# Design review: an antibody Fv against a bacterial nucleotidyltransferase domain-containing protein

Target, a bacterial nucleotidyltransferase domain-containing protein: MTTTAHNSQFSLPVEAVAQIQHILATHANIDKALLYGSRAMGTHRPGSDIDLTLIGNIPDDEVQQLIQELEETPLPYKFDVSCMSDIDNASLIDHIQRRGIVFYEK

Starting Fv, numbered sequentially along each chain: VH: EVQLLESGGGLVQPGGSLRLSCAASGFRVSLHNIGWVRQAPGKGLEWVSSIILVKGSTYYADSVKGRFTISRDNSKNTLYLQMNSLRAEDTAVYYCAKTSDLTLSIHFAYWGQGTLVTVSS VL: DIQMTQSPSSLSASVGDRVTITCRASQYIDDDLNWYQQKPGKAPKLLIYSADNLQSGVPSRFSGSGSGTDFTLTISSLQPEDFATYYCQQDYSPPYTFGQGTKVEIK

The predicted pose of the binder on its target:
Amino acid sequence: MTTTAHNSQFSLPVEAVAQIQHILATHANIDKALLYGSRAMGTHRPGSDIDLTLIGNIPDDEVQQLIQELEETPLPYKFDVSCMSDIDNASLIDHIQRRGIVFYEK
Amino acid sequence: EVQLLESGGGLVQPGGSLRLSCAASGFRVSLHNIGWVRQAPGKGLEWVSSIILVKGSTYYADSVKGRFTISRDNSKNTLYLQMNSLRAEDTAVYYCAKTSDLTLSIHFAYWGQGTLVTVSS
Amino acid sequence: DIQMTQSPSSLSASVGDRVTITCRASQYIDDDLNWYQQKPGKAPKLLIYSADNLQSGVPSRFSGSGSGTDFTLTISSLQPEDFATYYCQQDYSPPYTFGQGTKVEIK
Repeated sequence: MTTTAHNSQFSLPVEAVAQIQHILATHANIDKALLYGSRAMGTHRPGSDIDLTLIGNIPDDEVQQLIQELEETPLPYKFDVSCMSDIDNASLIDHIQRRGIVFYEK
Repeated sequence: EVQLLESGGGLVQPGGSLRLSCAASGFRVSLHNIGWVRQAPGKGLEWVSSIILVKGSTYYADSVKGRFTISRDNSKNTLYLQMNSLRAEDTAVYYCAKTSDLTLSIHFAYWGQGTLVTVSS
Repeated sequence: DIQMTQSPSSLSASVGDRVTITCRASQYIDDDLNWYQQKPGKAPKLLIYSADNLQSGVPSRFSGSGSGTDFTLTISSLQPEDFATYYCQQDYSPPYTFGQGTKVEIK
């Protein structure tokens, strides 16, 4: 018998949250990760991406390494990972500011 | 435990300058939305200025634009408000305030005790 | 700039009463509206964020509702410790303006 708890703030299973946070924590350059998009608003559909943007001084190759590590998990999600400093779309910046939630802090 | 401790208030003449400090502990000031809210004696709350985590943008109330500058020193974990060209209507208790850790919304969950600025001849 | 107008400016009520305070924004602000309580000589205390989310540690007799331009703070059964001034504040766009306040007095 398996017990599965759901984290309603992130719209994800508790075990998925813990696994993603653990991977983020192995990267010392990541100060914070923000969840946005449909999962942050609670409007996601099955198969919706996990949209994360990172705060920190994170080299591009380390971001690609993180993406690979997340994709190598058995988790059934597609990850969209960016650095907050690289986002220039005004509409997206506004969405993150008004609807973003703190997924991970070092 | 989150703590915010304001200092630097005092009596100043019109046209003068003053710098307020907010020493923060329990969180990194560079990684959170934080700002200043003031209250004139017997009056309501007035938002003054904030530094926003997303893009590091700074914003000001119209009443203080061009005269006040918000900044931070990450090595001292301290927020500042540089106040220039002070006027009698700037007389207020100035609170340092931080948003919650849960969202990026500008709702102030943590407050300091305030520091009084009096601008009079 | 978005102006926030509270009603009433003051009210008196008895312990146990249902108290309603309204806040109107001069333009659409979605649900980006926060409520604060302030007692004399104290810093403000966050009660409600994002229109209807109760801040941790706040009694369940406080609730918020509304979206768009019209918002309400409700105290379902007023207690003696609820004597205070209440402020709304929008965080939809800067400047992040406060309402003028509503003073609640216990009869």

Every structure and binding effect described here is predicted by computation, not measured.

## The heavy-chain loops

Trial 1 combines heavy p.Ile52Met, p.Leu53Phe, p.Val54Gly and p.Ser105Tyr, and is predicted to impair binding severely. In the starting sequence, which serves as the working design, heavy Leu53 rests against target Lys32 and Ile55, and heavy Val54 against target Met84 and Gln97. Enlarging one and removing the other may spoil that fit, but the variant has no reliable pose to inspect.

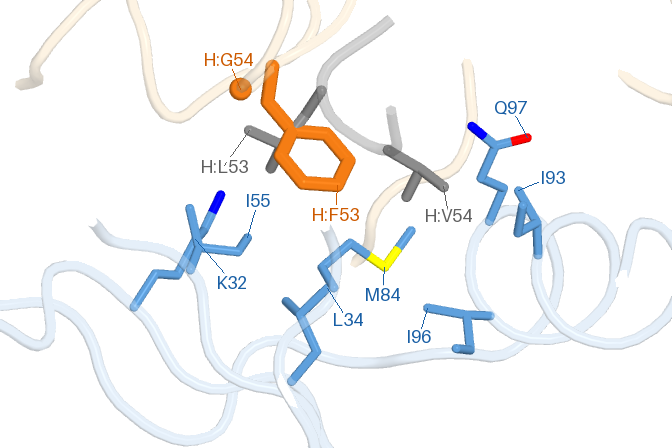
Heavy p.Leu53Phe and p.Val54Gly near target Lys32, Ile55, Met84 and Gln97, with old side chains gray, new ones orange and target residues blue. In every panel, a dashed line is a polar contact in that particular model; a bond that most other predictions lack is treated as absent in the text.

Trial 2 makes heavy p.His32Phe, p.Asn33Asp, p.Lys55Asn and p.Asp101Val, with a large predicted impairment. The model cannot place this variant with confidence. Phenylalanine cannot keep heavy His32's hydrogen bond to target Glu105, and asparagine is probably too short to replace heavy Lys55, which hydrogen-bonds to the backbone of target Met84, Ser85 and Ile87.

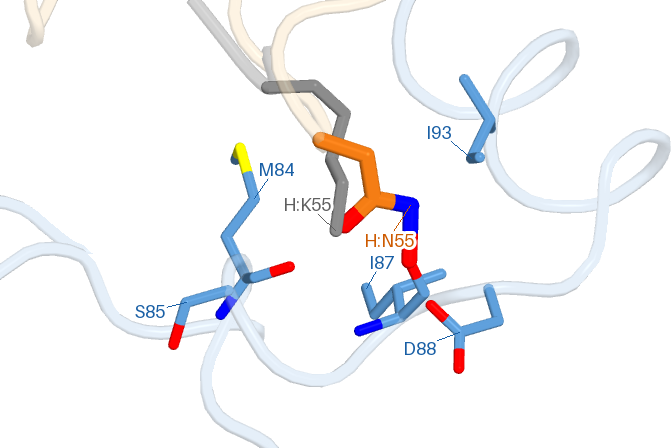
Heavy p.Lys55Asn near target Met84, Ser85 and Ile87.

In trial 3, heavy p.Arg28Tyr, p.Asn33Arg and p.Lys55His are predicted to impair binding sharply. The pose is uncertain, but tyrosine cannot form heavy Arg28's salt bridge with target Asp31, and histidine lacks lysine's reach and dependable charge.

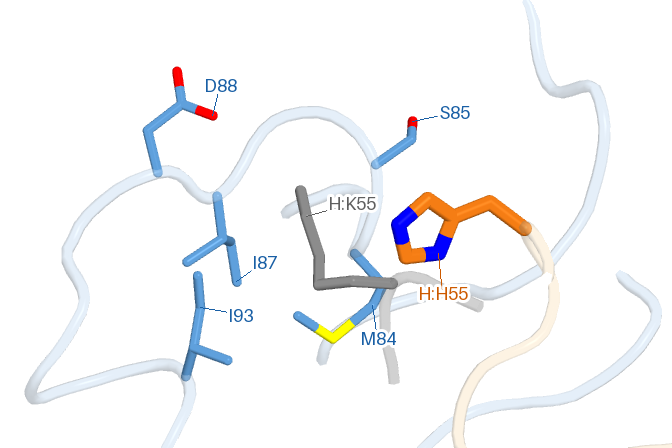
Heavy p.Lys55His, overlaid on the working design's pose, near target Met84, Ser85 and Ile87.

Trial 4 joins heavy p.Ile52Leu, p.Leu102Asp and p.Ile106Met with light p.Tyr92Leu. Predicted binding is about unchanged, and the working design stays. Heavy Leu52 sits more snugly against target Gln97, but heavy Asp102 loses the backbone pairing with target Val102. Heavy Leu104's backbone bond to target Gly100 and heavy His32's bond to target Glu105 also go, so gains and losses may cancel.

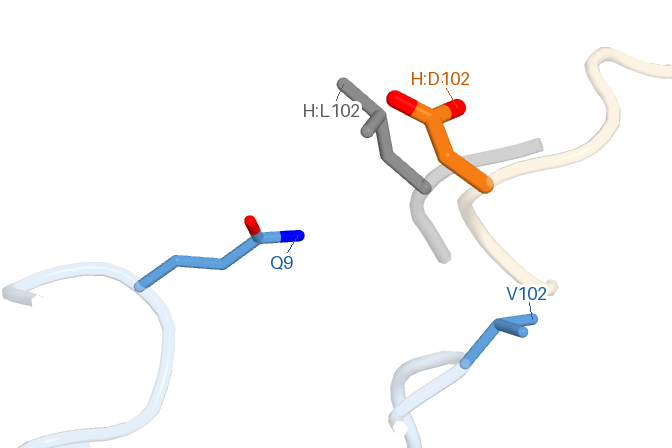
Heavy p.Leu102Asp beside target Gln9 and Val102.

## The light-chain aspartates and the heavy-chain contacts

Trial 5 brings heavy p.His32Asn and p.Asn33Tyr together with light p.Asp31Trp and p.Asp32Tyr, and is predicted to impair binding greatly. Light Asp31 normally forms a salt bridge with target Arg99, and light Asp32 with target Arg98 and Arg99. No dependable pose emerges, plausibly because neutral aromatics cannot balance those charges.

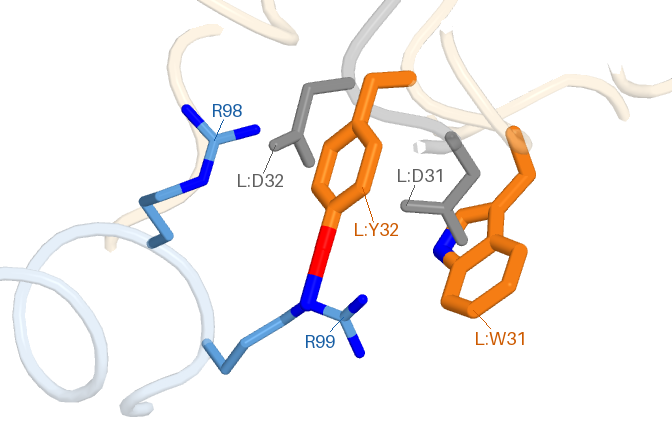
Light p.Asp32Tyr and p.Asp31Trp beside target Arg98 and Arg99.

For trial 6, heavy p.Leu31Gln, p.Leu53Thr, p.Asp101Gly and p.Leu104Ile, the prediction is a severe impairment. The variant's placement is unresolved. Heavy Leu104 ordinarily nestles among target Leu34, Ile96, Gln97 and Gly100, where isoleucine's earlier branch may fit poorly, though the other two leucines also give up close contacts.

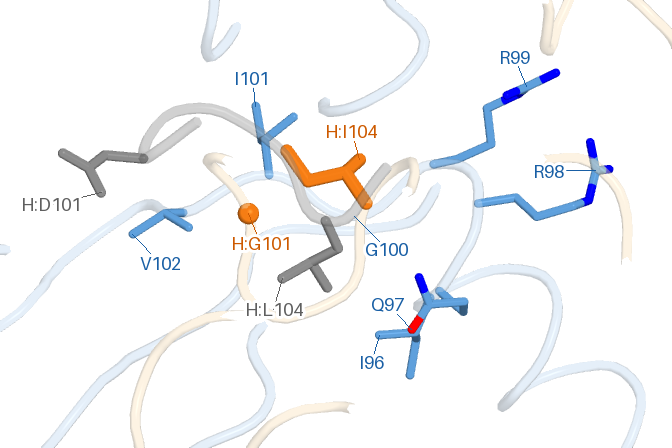
Heavy p.Leu104Ile and p.Asp101Gly, overlaid on the working design's pose, near target Ile96, Gln97, Gly100 and Val102.

Trial 7, heavy p.Arg28Thr and p.His32Tyr with light p.Asp30Glu, is predicted to impair binding. Heavy Tyr32 keeps the bond to target Glu105, and light Glu30 still pairs with target Arg98 and Arg99. The likeliest cost is heavy Arg28's lost salt bridge to target Asp31.

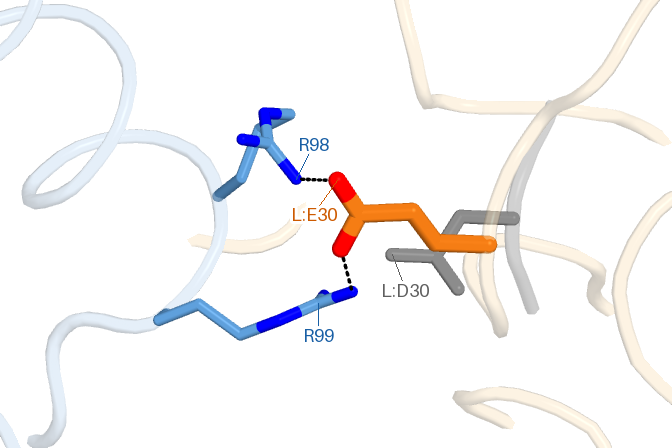
Light p.Asp30Glu beside target Arg98 and Arg99.

Heavy p.Leu31Trp, p.Lys55Phe and p.Leu104Gln make up trial 8, which is predicted to impair binding badly. Without a trustworthy pose the cause is uncertain, but phenylalanine cannot donate lysine's hydrogen bonds, and glutamine brings a polar group to a largely hydrophobic site.

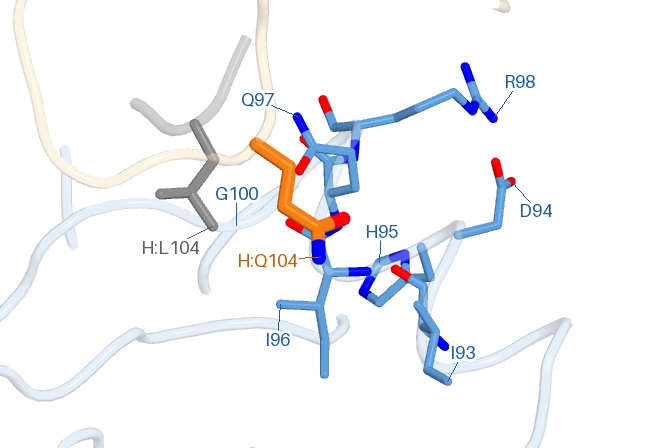
Heavy p.Leu104Gln, overlaid on the working design's pose, near target Ile96, Gln97 and Gly100.

Trial 9 pairs heavy p.Arg28Leu with light p.Asp30Gly and p.Asp32His, and predicted binding is impaired. All three positions lose their salt bridges, and only light His32 stays in steady contact, leaning on target Arg98. Such contact appears a poor substitute for complementary charge.

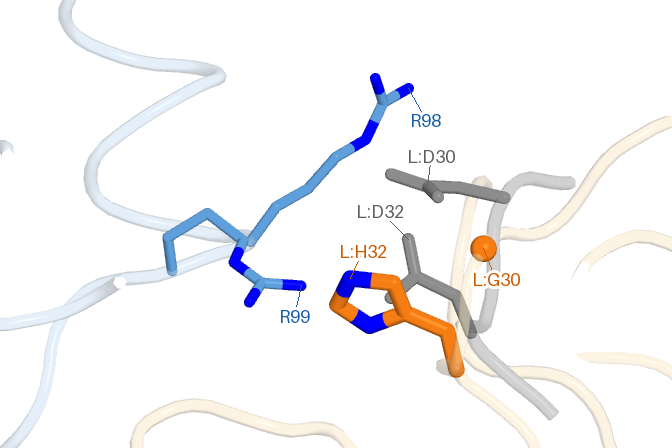
Light p.Asp32His and p.Asp30Gly beside target Arg98 and Arg99.

In trial 10, heavy p.Leu31Val, p.Asn33Leu and p.Lys55Phe with light p.Asp32Tyr are predicted to impair binding severely. The model settles on no convincing pose. Aromatics again replace heavy Lys55 and light Asp32, presumably removing polar anchors on both chains.

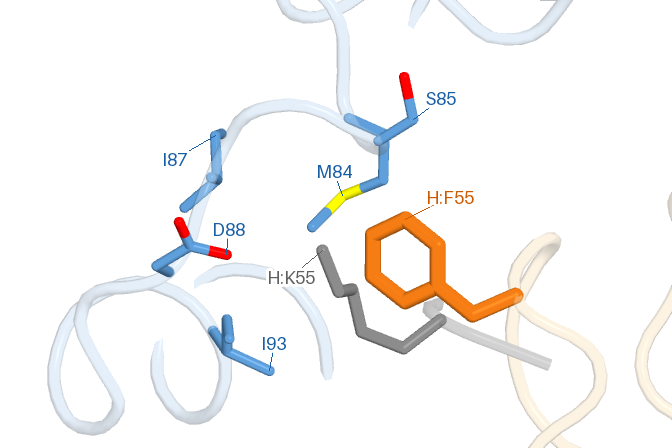
Heavy p.Lys55Phe, overlaid on the working design's pose, near target Met84, Ser85 and Ile87.

## Heavy CDR3 and the target's 96–102 segment

Trial 11 combines heavy p.Ile52Leu, p.Leu102Glu and p.Ser105Gly with light p.Tyr92Leu. It is predicted to improve binding, and all four changes enter the working design. Heavy Leu52 closes in on target Gln97, light Leu92 keeps tyrosine's contact with target Arg98, and heavy Glu102 preserves the backbone pairing with target Val102. Trial 4 shares both new leucines but loses that pairing, which suggests it matters, although the variants also differ at heavy positions 105 and 106.

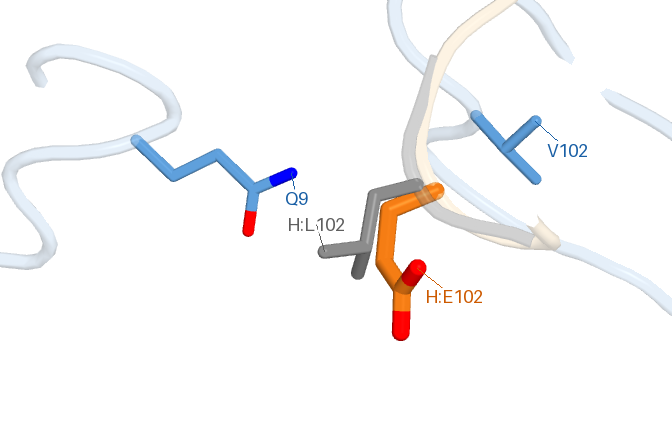
Heavy p.Leu102Glu beside target Gln9 and Val102.

Trial 12 applies heavy p.Tyr59Gln, p.Glu102Arg and p.Leu104Ile with light p.Asp32Asn, for a large predicted impairment. Heavy Arg102 keeps the backbone pairing, but heavy Ile104 loses contact with target Ile96 and the backbone bond to target Gly100. Light Asn32 forms no salt bridges, and light Asp30 lets go of target Arg98, so either region could be responsible.

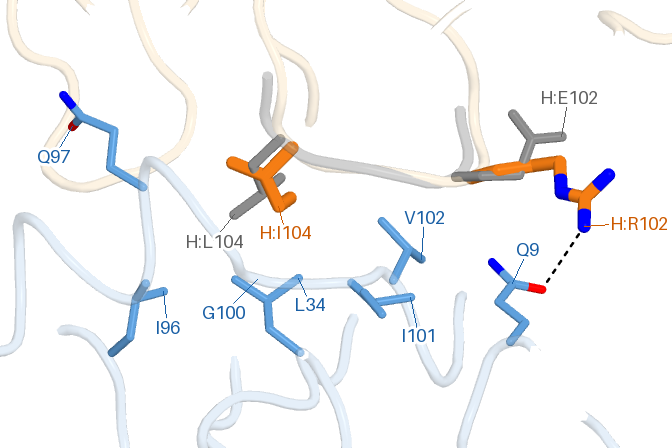
Heavy p.Leu104Ile and p.Glu102Arg near target Leu34, Ile96, Gly100 and Val102.

With heavy p.Lys55Gly, p.Leu104Pro and p.His107Phe, trial 13 is predicted to impair binding greatly. Glycine gives up lysine's hydrogen bonds and its salt bridge to target Asp88 in this working design. Proline, which has no backbone NH, loses the bond to target Gly100 and no longer reaches target Leu34 or Ile96.

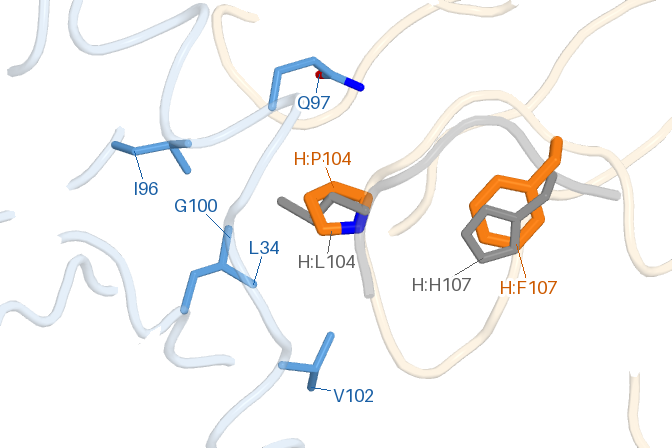
Heavy p.Leu104Pro and p.His107Phe near target Leu34, Ile96, Gln97 and Gly100.

Trial 14 introduces heavy p.Thr103Val and p.Leu104Asp with light p.Asp30Tyr, and is predicted to impair binding sharply. Heavy Asp104 keeps the backbone bond to target Gly100 but loses target Ile96 and sets a charge against target Leu34, which is probably costly. Light Tyr30 only grazes target Arg99, and that position's salt bridges are gone.

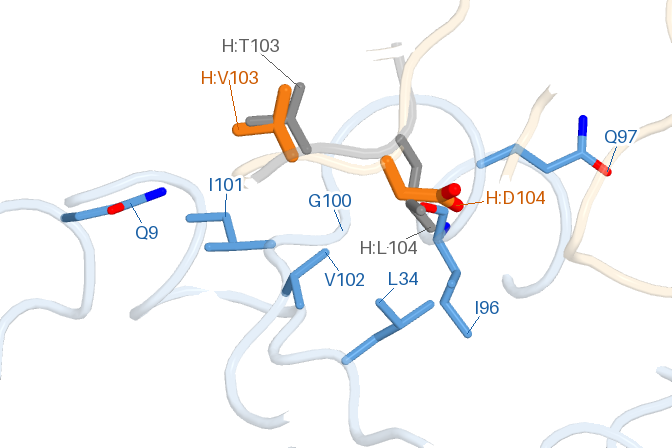
Heavy p.Leu104Asp and p.Thr103Val near target Leu34, Ile96, Gly100 and Ile101.

Trial 15, heavy p.Val54Ile, p.Tyr59His and p.Leu104Pro with light p.Leu92Lys, is predicted to impair binding. Heavy Ile54 adds contact with target Gln97, but proline repeats its losses and light Lys92 brings a positive charge close to target Arg98. The setback is smaller than in trial 13, perhaps because heavy Lys55 remains.

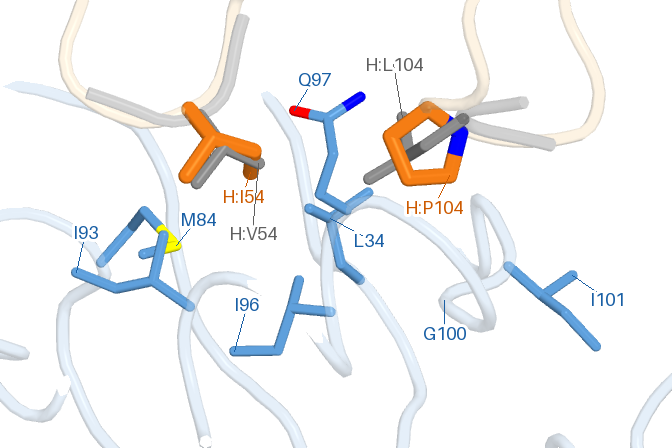
Heavy p.Leu104Pro and p.Val54Ile near target Leu34, Met84, Ile96 and Gln97.

## The target surface around Glu105 and Ile101

In trial 16, heavy p.His32Tyr and p.Asp101Leu with light p.Asp30Glu leave predicted binding much the same, and are not kept. Heavy Tyr32 lies against target Lys32 and Glu105 while keeping the hydrogen bond to the latter. Light Glu30 pairs with target Arg98 but no longer Arg99, which may offset the gain.

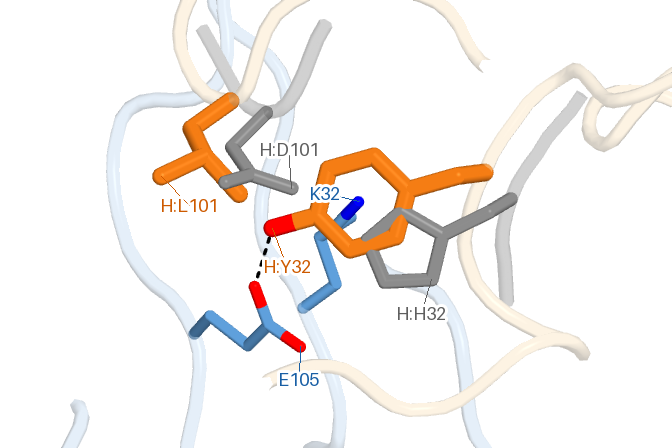
Heavy p.His32Tyr and p.Asp101Leu near target Lys32 and Glu105.

Trial 17 makes heavy p.His32Tyr, p.Asn33Ser and p.Thr103Tyr, which are predicted to improve binding and join the working design. Heavy Tyr32 both hydrogen-bonds to target Glu105 and rests against it. Heavy Tyr103 reaches target Ile101, where threonine only brushed the neighboring residues, and heavy Ser33 lightly meets target Gln97. Broader contact from the rings may explain the gain, though no change is tested alone.

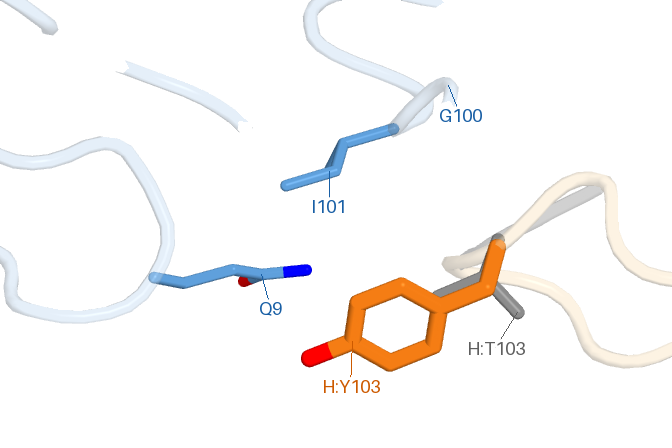
Heavy p.Thr103Tyr near target Gln9, Gly100 and Ile101.

Trial 18 combines heavy p.Leu53Lys and p.Tyr103Trp with light p.Asp30Asn, and is predicted to impair binding severely. Its pose is unreliable. Lysine may suit the hydrophobic contact with target Ile55 poorly, tryptophan may crowd target Ile101, and asparagine cannot form salt bridges with the target's arginines.

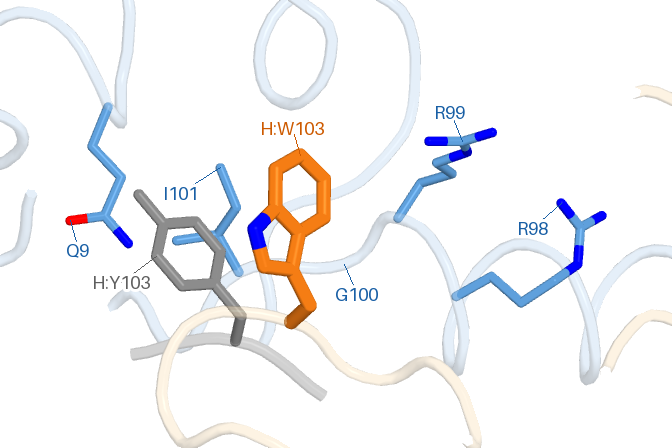
Heavy p.Tyr103Trp near target Arg99, Gly100 and Ile101.

## The whole interface

The best design comes from trial 17 and includes the changes of trial 11. It is predicted to improve binding over the start, and its interface is modelled with confidence.

Final Fv: VH: EVQLLESGGGLVQPGGSLRLSCAASGFRVSLYSIGWVRQAPGKGLEWVSSILLVKGSTYYADSVKGRFTISRDNSKNTLYLQMNSLRAEDTAVYYCAKTSDEYLGIHFAYWGQGTLVTVSS VL: DIQMTQSPSSLSASVGDRVTITCRASQYIDDDLNWYQQKPGKAPKLLIYSADNLQSGVPSRFSGSGSGTDFTLTISSLQPEDFATYYCQQDLSPPYTFGQGTKVEIK

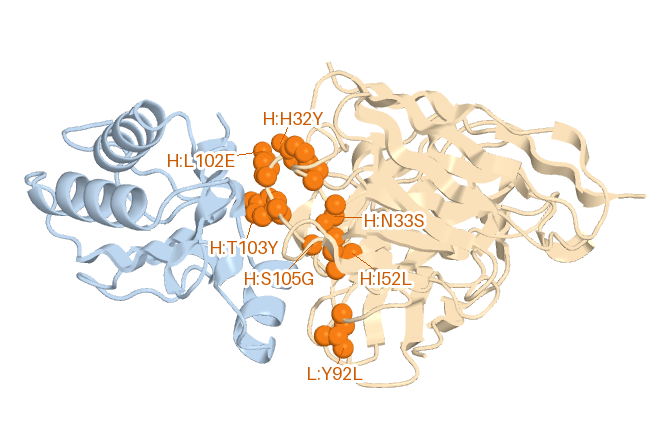
The final complex, with the target pale blue, the binder pale orange and side chains that differ from the start as orange spheres.

Because changes always come in groups, the preferences at individual positions are inferences. The predictions favor leucine at heavy 104, filling the site formed by target Leu34, Ile96, Gln97, Gly100 and Ile101, with backbone hydrogen bonds from heavy 102 and 104 to target Val102 and Gly100. They also favor lysine at heavy 55, long enough to reach the backbone of target Met84, Ser85 and Ile87. Every variant replacing heavy Leu104 or Lys55 is predicted to impair binding.

Around this core, the predictions favor complementary charges: aspartates at light 30 and 32 for target Arg98 and Arg99, and arginine at heavy 28 for target Asp31. Aliphatic side chains suit heavy 31 and 52–54 and light 92, while tyrosines at heavy 32 and 103 cover target Glu105 and Ile101. The changes to avoid are those that neutralize the light-chain aspartates, put a positive charge beside target Arg98, shorten or remove heavy Lys55, or bring polar groups, proline or a different branching pattern to heavy 104.